# Binder design against the small subunit of bacterial molybdopterin converting factor

Target sequence: MVTVLLPGPLRGEAGGASRLNVTAAGTLRAVLDEVAAEHPRLARRIRDERGELRRYVNVYVDGEDCRHSGGLATPVGDDAEVQVLPSVAGG

Starting minibinder sequence: SIFKKYKKKFLKYFDEAGVKDKKVEEKFLKHVDNFVEYFLIIAGMARKKGLSKKDAMKAGRKFVVDNLKELPEKELNNKLAKVLNKIFDRVEAD

Backbone model:
Amino acid sequence: MVTVLLPGPLRGEAGGASRLNVTAAGTLRAVLDEVAAEHPRLARRIRDERGELRRYVNVYVDGEDCRHSGGLATPVGDDAEVQVLPSVAGG
Amino acid sequence: SIFKKYKKKFLKYFDEAGVKDKKVEEKFLKHVDNFVEYFLIIAGMARKKGLSKKDAMKAGRKFVVDNLKELPEKELNNKLAKVLNKIFDRVEAD
């Protein structure tokens, strides 16, 4: 079970949840595809209409910035933690 | 809220950094809870990866300050970074 961690700026898009349990694993793309299926508004905050990570959204897989480990192809194990951090001052 | 707990000290930090515009102060303070949350999240991830407390907090500060520098006013952003570091000093002490 992969845990997706949501900071304050994203919780409103997930019904107030601070974490999501995701059964998909293998790649970050697979994890985020499940998120998009269950939480379409949240997914729009993370990836653009082409399915690419938005420029100012950082995603960490077990503490590693996914852009340093293959982006959406980053390996995600069964018990991984995926931390999503959108822009803090994006308002 | 971190702002409610430390309001008087945060206003003093603005004065010490040379930030005098109340509209700038208010806009910045709307996001202060998120700044602190991100600082703690980044520092926590660094600690889990084995960094010392000092290096983990340094990583958290750098992350938040770098996000602040994405704003268009470079000189003002440097002053706001000083305010942020004072805020983080207080959060670490508590």
């Amino acid at each position: 079970m992969v845990t997706v961690l949501l900071p304050g700026p994203l919780r409103g898009e997930a019904g107030g949840a601070s974490r999501l349990n995701v059964t998909a694993a293998g790649t970050l793309r697979a994890v985020l595809d499940e998120v998009a299926a269950e939480h379409p508004r949240l997914a729009r905050r993370i990836r653009d209409e082409r399915g690419e990570l938005r420029r100012y959204v950082n995603v960490y897989v077990d503490g590693e910035d996914c852009r340093h480990s293959g982006g959406l192809a980053t390996p995600v194990g069964d018990d991984a933690e995926v931390q999503v951090l959108p822009s803090v001052a994006g308002g | 809220s971190i702002f409610k707990k430390y309001k008087k000290k945060f206003l003093k930090y603005f004065d010490e950094a040379g930030v005098k515009d109340k509209k700038v102060e208010e806009k910045f303070l709307k996001h202060v809870d998120n700044f602190v949350e991100y600082f703690l999240i980044i520092a926590g991830m660094a600690r889990k990866k084995g960094l010392s407390k000092k290096d983990a907090m340094k990583a958290g500060r750098k992350f938040v300050v770098d996000n602040l520098k994405e704003l268009p006013e470079k000189e003002l952003n440097n002053k706001l970074a000083k305010v942020l570091n004072k805020i983080f000093d207080r959060v670490e002490a508590d």

All structures and outcomes here come from computational predictions of the binding interface, and none is measured.

## E to D at position 73 and K to I at position 86

Following these two swaps, predicted binding to the target is enhanced. Neither binder position, 73 in a loop or 86 in helix 4, keeps contact with the target before or after. Elsewhere, binder H31 now meets target A89, binder F63 meets target Y60, and binder N67 hydrogen bonds to target N58. The benefit may be indirect and cannot be assigned to either swap. Both enter the parent sequence, the best design so far, on which the next variant is built.

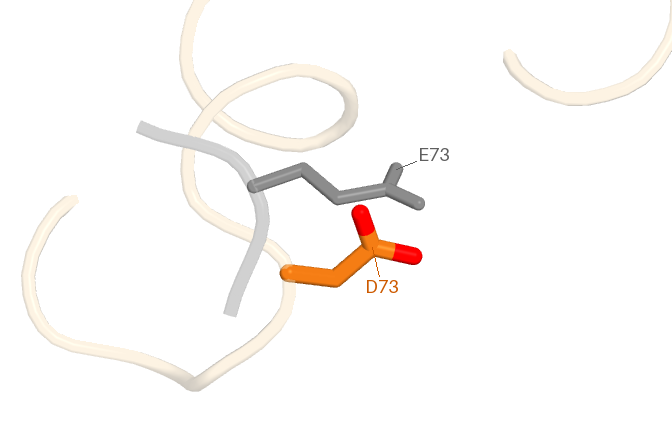
E to D at binder position 73, with the old side chain (gray) overlaid on the new (orange) and no target residue (otherwise blue) near enough to draw. Throughout, dashed lines are the polar contacts of just the one model drawn; some don't hold up in repeat predictions, and the text doesn't count them.

## H to M at position 31 and E to M at position 37

The complex bearing these two helix 2 methionines is predicted to be far looser than with the parent sequence. Binder M31 rests against target A89 as the histidine does. Binder M37 touches target P7 and P9, but gives up glutamate's hydrogen bond to the backbone of target G8, and binder N34 and Y38 each lose a proline contact. The missing bond is a plausible cause, though the swaps are not separated. Neither is kept.

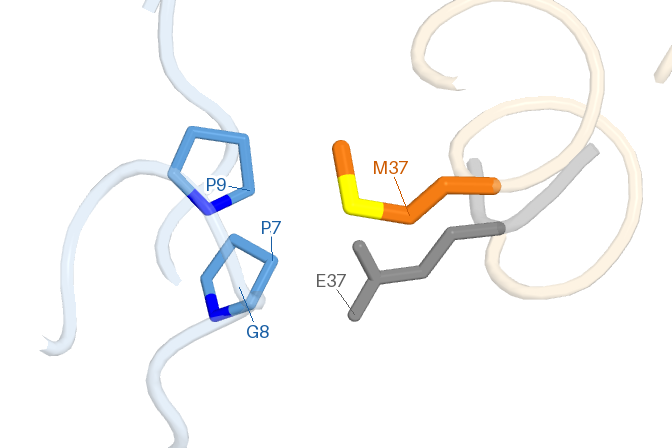
E to M at binder position 37, beside target P7, G8 and P9.

## E to W at position 37

The binder with this single swap is a far weaker predicted hit than the parent sequence. Binder E37 lies against target P7 and bonds to the G8 backbone, whereas tryptophan finds no lasting contact. The site appears to need a hydrogen bond acceptor, for which a large ring is no substitute. E37 stays.

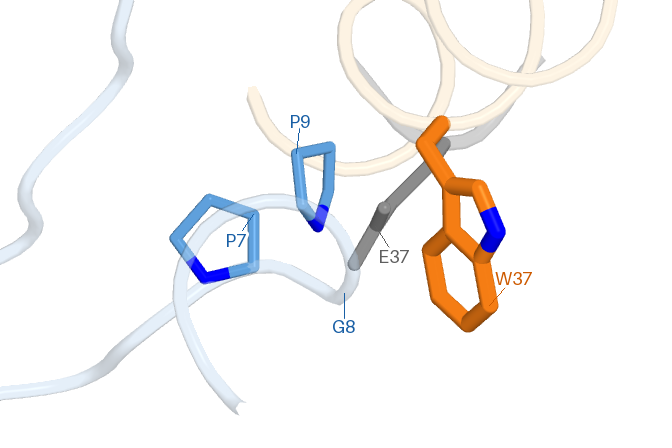
E to W at binder position 37, with target P7, G8 and P9.

## F to Y at position 63

For this helix 3 swap, the predicted call is that it enhances binding. Binder F63 sits against target N58, Y60 and L85. Tyrosine preserves the packing with Y60 and L85 and hydrogen bonds to N58, while binder N67 gains contact with target V88. A ring tipped with a hydroxyl seems well matched to a hydrophobic patch with an amide at its edge. Y63 joins the parent sequence.

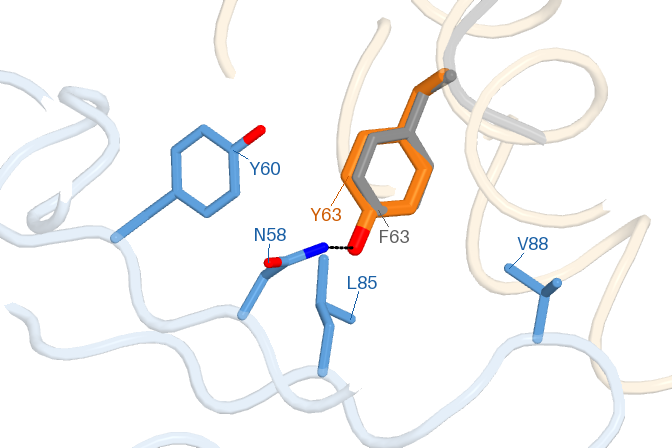
F to Y at binder position 63, among target N58, Y60, L85 and V88.

## K to N at position 49 and L to V at position 71

Together, these swaps render the binder less potent in predicted binding. In helix 2, binder K49 bonds to the backbone of target G63 and forms a salt bridge with target E64; asparagine only grazes G63. Binder loop residue L71 leans on target Y56 and A89, while the shorter valine merely brushes target S87. The bond from binder N67 to target N58 also disappears. Both side chains lose reach, so either could be responsible. The variant is dropped.

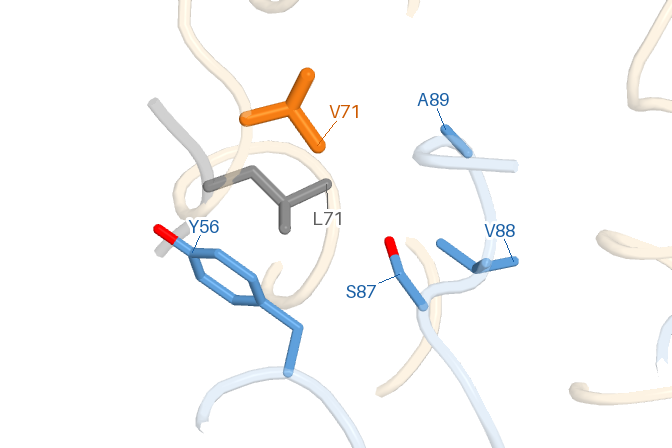
L to V at binder position 71, near target Y56, S87, V88 and A89.

## F to V at position 35 and E to M at position 37

With these two helix 2 swaps, the modelled complex is likely far looser than with the parent sequence. Valine scarcely reaches target V88, which binder F35 covers. Methionine still touches target P7, but loses both the bond to the G8 backbone and the salt bridge that binder E37 makes with target R11 in this parent sequence. The size of the drop matches the other replacements of E37, suggesting that its loss accounts for much of it. Neither swap carries forward.

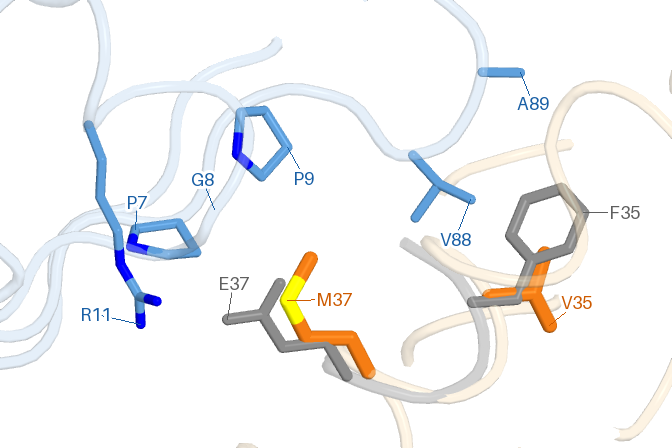
E to M at binder position 37 and F to V at position 35, with target P7, G8, P9, R11, V88 and A89.

## K to A at position 49 and E to D at position 70

After these swaps, predicted binding is essentially unaltered. Alanine removes the contacts of binder K49 with target G63 and E64, and binder position 70, in helix 3, only skims target Y56 with either acid. Unless D70 compensates in some unseen way, the lysine contributes little, as is common for salt bridges exposed to water. This points to L71 as the likelier loss in the earlier variant that changed positions 49 and 71. The parent sequence stands.

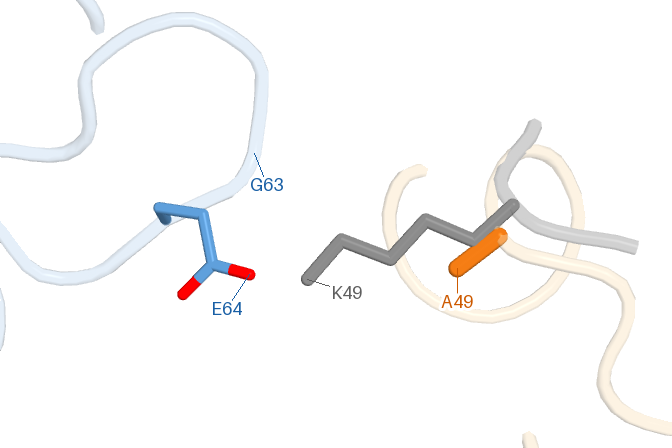
K to A at binder position 49, opposite target G63 and E64.

## K to H at position 49 and E to H at position 70

The binder with histidine at both positions is a weaker predicted hit than the parent sequence. Binder H49 stays against target G63 without the hydrogen bond or the salt bridge to target E64, and binder H70 remains at the fringe of target Y56. Since the alanine variant sheds the same bonds at no apparent cost, the contacts do not explain this decline. Both swaps are set aside.

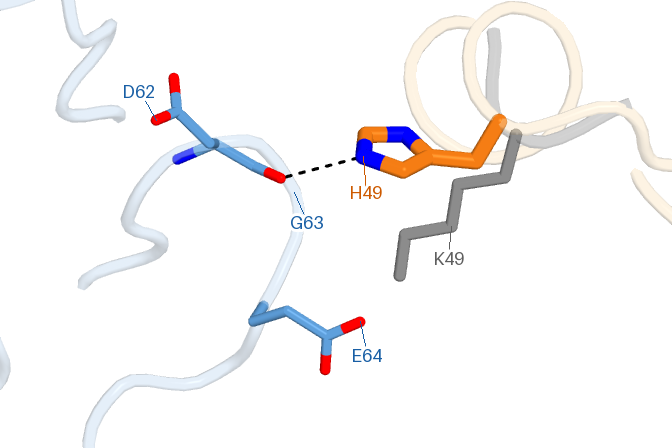
K to H at binder position 49, with target D62, G63 and E64.

## K to N at position 48

On this helix 2 swap, the predicted call is no appreciable effect on binding. Binder K48 pairs with target E81, and asparagine leaves that salt bridge with nothing in its place. This charge pair therefore looks dispensable too. With nothing gained, the parent sequence retains K48.

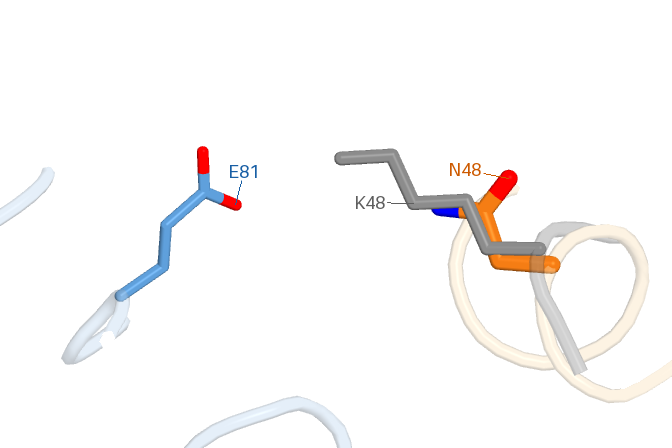
K to N at binder position 48, facing target E81.

## K to V at position 27 and L to V at position 71

These two valines render the binder less potent at binding the target in the prediction. In helix 2, binder position 27 loses only a glancing touch on target A89. Binder V71 lets go of target Y56 and hardly reaches A89. Nearby, binder L68 and P72 lose their packing on target V88 and Y56, respectively, although binder E70 gains contacts. Both variants with V71 fare worse, suggesting that leucine's length helps seat the loop, but that swap is never tested alone. The parent sequence is unchanged.

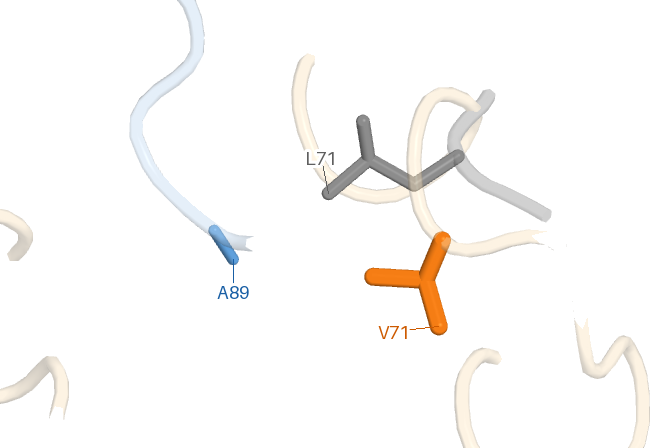
L to V at binder position 71, with the old binder overlaid on the new pose near target A89.

## Y to T at position 63

The complex with threonine at this position is expected to be looser than with the parent sequence. Binder T63 makes only faint contact with target Y60, losing tyrosine's packing on target L85 and its bond to target N58. A hydroxyl alone is apparently not enough: the ring probably both fills the space and carries the hydroxyl to its partner. Y63 stays.

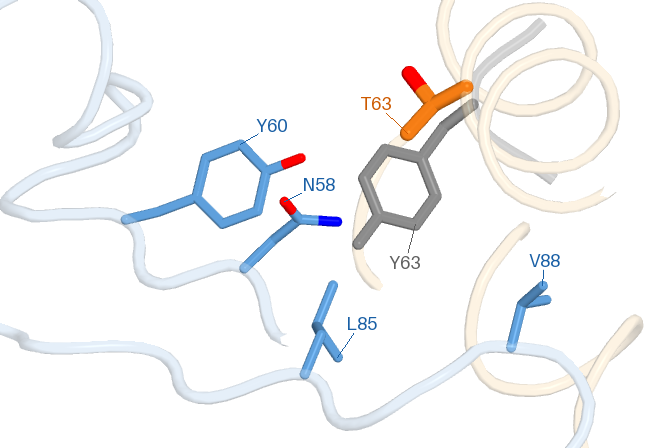
Y to T at binder position 63, with target N58, Y60, L85 and V88.

## N to S at position 67

The binder with this helix 3 swap is predicted to be a hit comparable to the parent sequence. Serine keeps the contact with target V88 but drops asparagine's hydrogen bond to target N58. That bond seems to matter little, perhaps because binder Y63 already gives N58 a partner. The swap is not adopted.

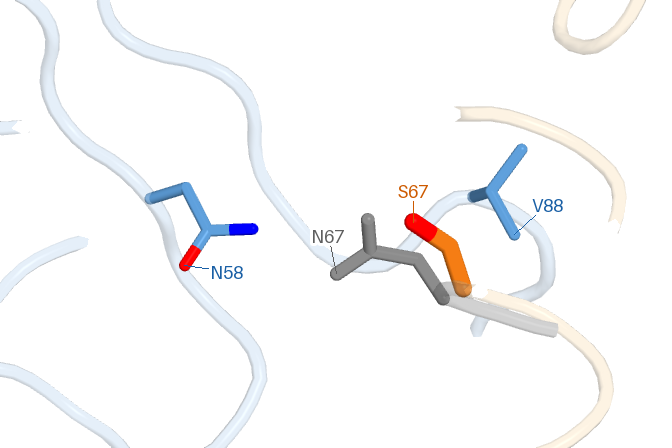
N to S at binder position 67, near target N58 and V88.

## F to V at position 35 and K to R at position 49

For this pair, the predicted call is reduced binding. Binder R49 keeps lysine's contacts with target G63 but not the salt bridge to E64, and binder V35 again falls almost short of target V88. Binder P72 also parts from target Y56. Because the salt bridge appears expendable, thinner hydrophobic cover over V88 is the likelier cause, although an effect of arginine cannot be excluded. Neither swap is kept.

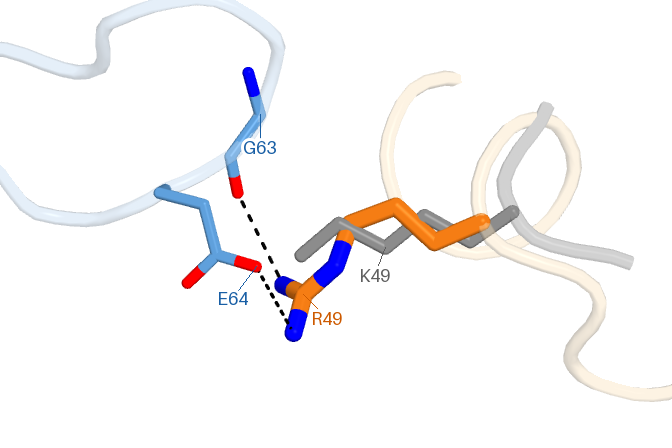
K to R at binder position 49, beside target G63 and E64.

## H to Y at position 31 and N to T at position 67

These swaps render the binder more potent in modelled binding. Where binder H31 meets only target A89, tyrosine extends across A89 and G90. Binder T67 gives up the bond to target N58 and touches N58 and V88 only lightly, while binder N34 now packs against target V88 and bonds to its backbone. A broader ring may suit these small residues of the target's tail, which leave the backbone accessible, but the credit belongs to the pair. Both enter the parent sequence.

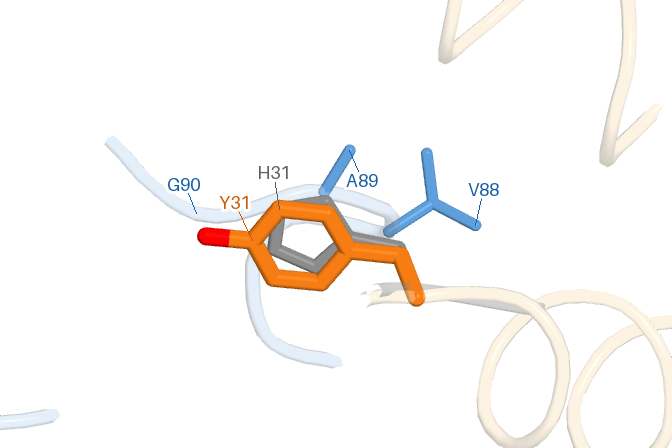
H to Y at binder position 31, alongside target V88, A89 and G90.

## K to T at position 27 and P to Y at position 72

Following these swaps, predicted binding is reduced. Binder T27 loses lysine's marginal contact with target A89, and binder Y72, in the loop, lies against target Y56 as proline does. The clearer losses are elsewhere, including binder L71 from target Y56 and binder Y31 from target G90, despite new contacts by binder T67 and E70. Replacing a rigid proline with a bulky residue may rearrange the loop, though position 27 could also contribute. The variant is dropped.

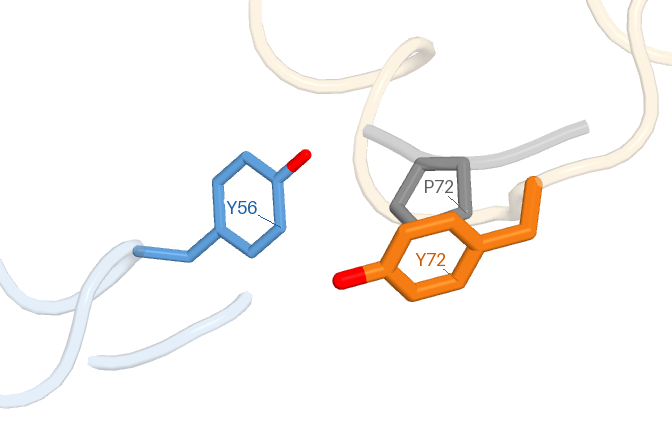
P to Y at binder position 72, next to target Y56.

## E to K at position 25 and R to A at position 61

The complex bearing these swaps is predicted to be tighter than with the parent sequence. Binder positions 25, in helix 2, and 61, in helix 3, make no persistent target contact in either form, and no contact changes elsewhere. The interface thus offers no explanation; an effect on the binder's own helices or charge distribution is only a possibility. Both swaps carry forward.

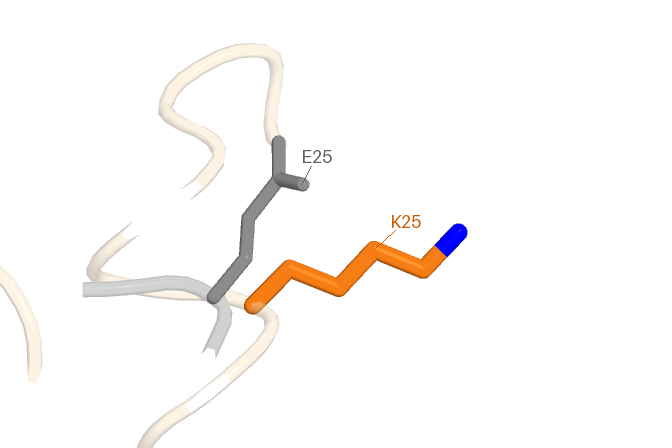
E to K at binder position 25, with no target residue close enough to show.

## Y to I at position 38 and K to S at position 49

The binder with these helix 2 swaps is a far weaker predicted hit than the parent sequence. Binder Y38 nestles among target P7, P9, L85, P86 and V88 and hydrogen bonds to the P86 backbone. Isoleucine retains only V88. Binder S49 loses target G63 and E64, but the alanine variant tolerates that loss, so Y38 probably accounts for most of the damage. A short, branched side chain can neither span this hydrophobic site nor supply the bond. Neither swap is retained.

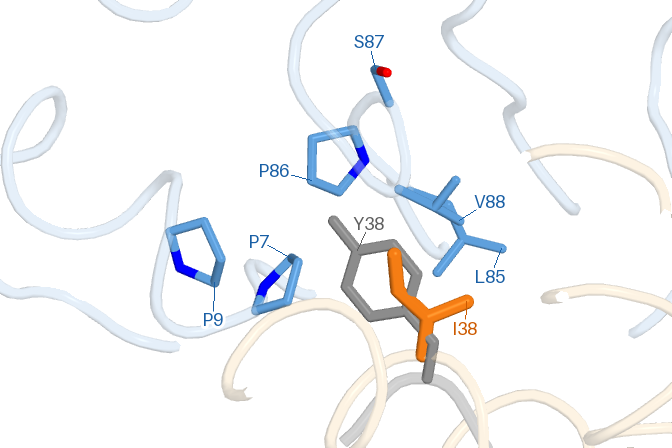
Y to I at binder position 38, among target P7, P9, L85, P86, S87 and V88.

## A to R at position 61 and T to R at position 67

For these two helix 3 arginines, the predicted call is sharply reduced binding. The restored binder R61 still makes no stable target contact. Binder R67 engages target V88 more fully than threonine does, but binder Y31 loses target A89 and G90, and binder N34 loses its bond to the V88 backbone. The long side chain may push the target's tail away from helix 2, and reverting position 61 may also undo some earlier gain. The parent sequence stands.

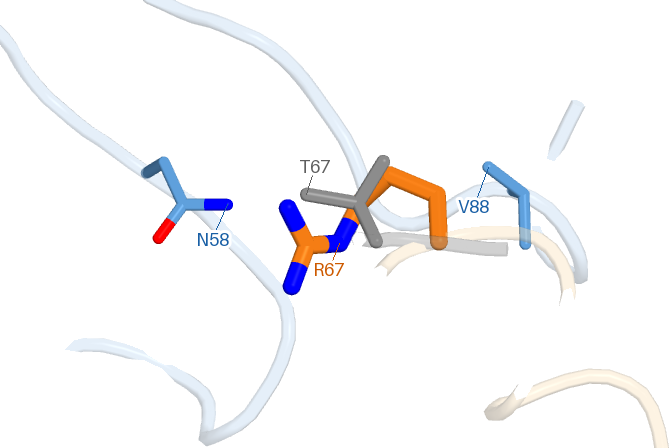
T to R at binder position 67, with target N58 and V88.

## The resulting design and what the predictions favor

The best design overall is the variant that introduces K25 and A61, and it also inherits Y31, Y63, T67, D73 and I86. Its predicted binding is far better than that of the starting design, and its interface is modelled with confidence.

Final sequence: SIFKKYKKKFLKYFDEAGVKDKKVKEKFLKYVDNFVEYFLIIAGMARKKGLSKKDAMKAGAKYVVDTLKELPDKELNNKLAKVLNIIFDRVEAD

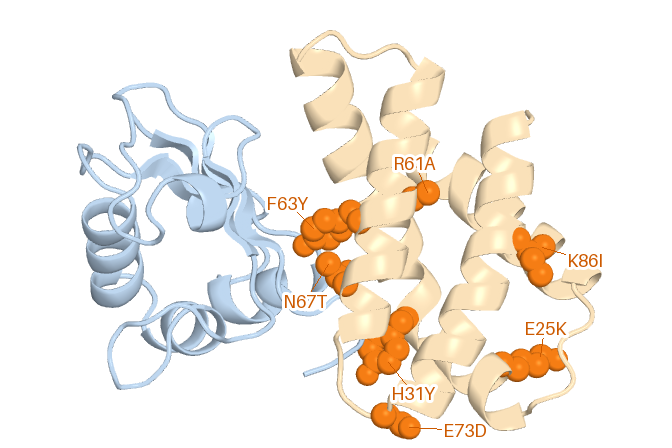
The whole final complex, with the target pale blue, the binder pale orange and the side chains that differ from the start as orange spheres.

The predictions favor a binder whose helix 2 combines hydrophobic packing with hydrogen bonds to the target's backbone. Binder position 37 favors glutamate, facing target G8 and R11, and position 38 favors tyrosine, lying among the target's prolines and bonding to P86. Every variant replacing either fares far worse. On helix 3, binder position 63 prefers tyrosine to phenylalanine or threonine, apparently because it both covers target Y60 and L85 and bonds to N58. Binder I41, I42 and M45 add nonpolar contact with the target's strands, but no variant tests them.

Around the target's tail, from V88 to G90, and nearby target Y56, the favored binder has aromatic Y31 and F35, a backbone bond from N34, a compact residue such as threonine at position 67, and L71 and P72 in the loop. These preferences are less certain, since they rest mostly on paired swaps and N34 is never varied. The salt bridges of binder K48 and K49 seem to add little, while swaps away from the interface can help. The predictions argue against trading binder E37 for a hydrophobic residue, shrinking the side chains at binder positions 35, 38, 63 or 71, and crowding the target's tail with a long side chain at binder position 67.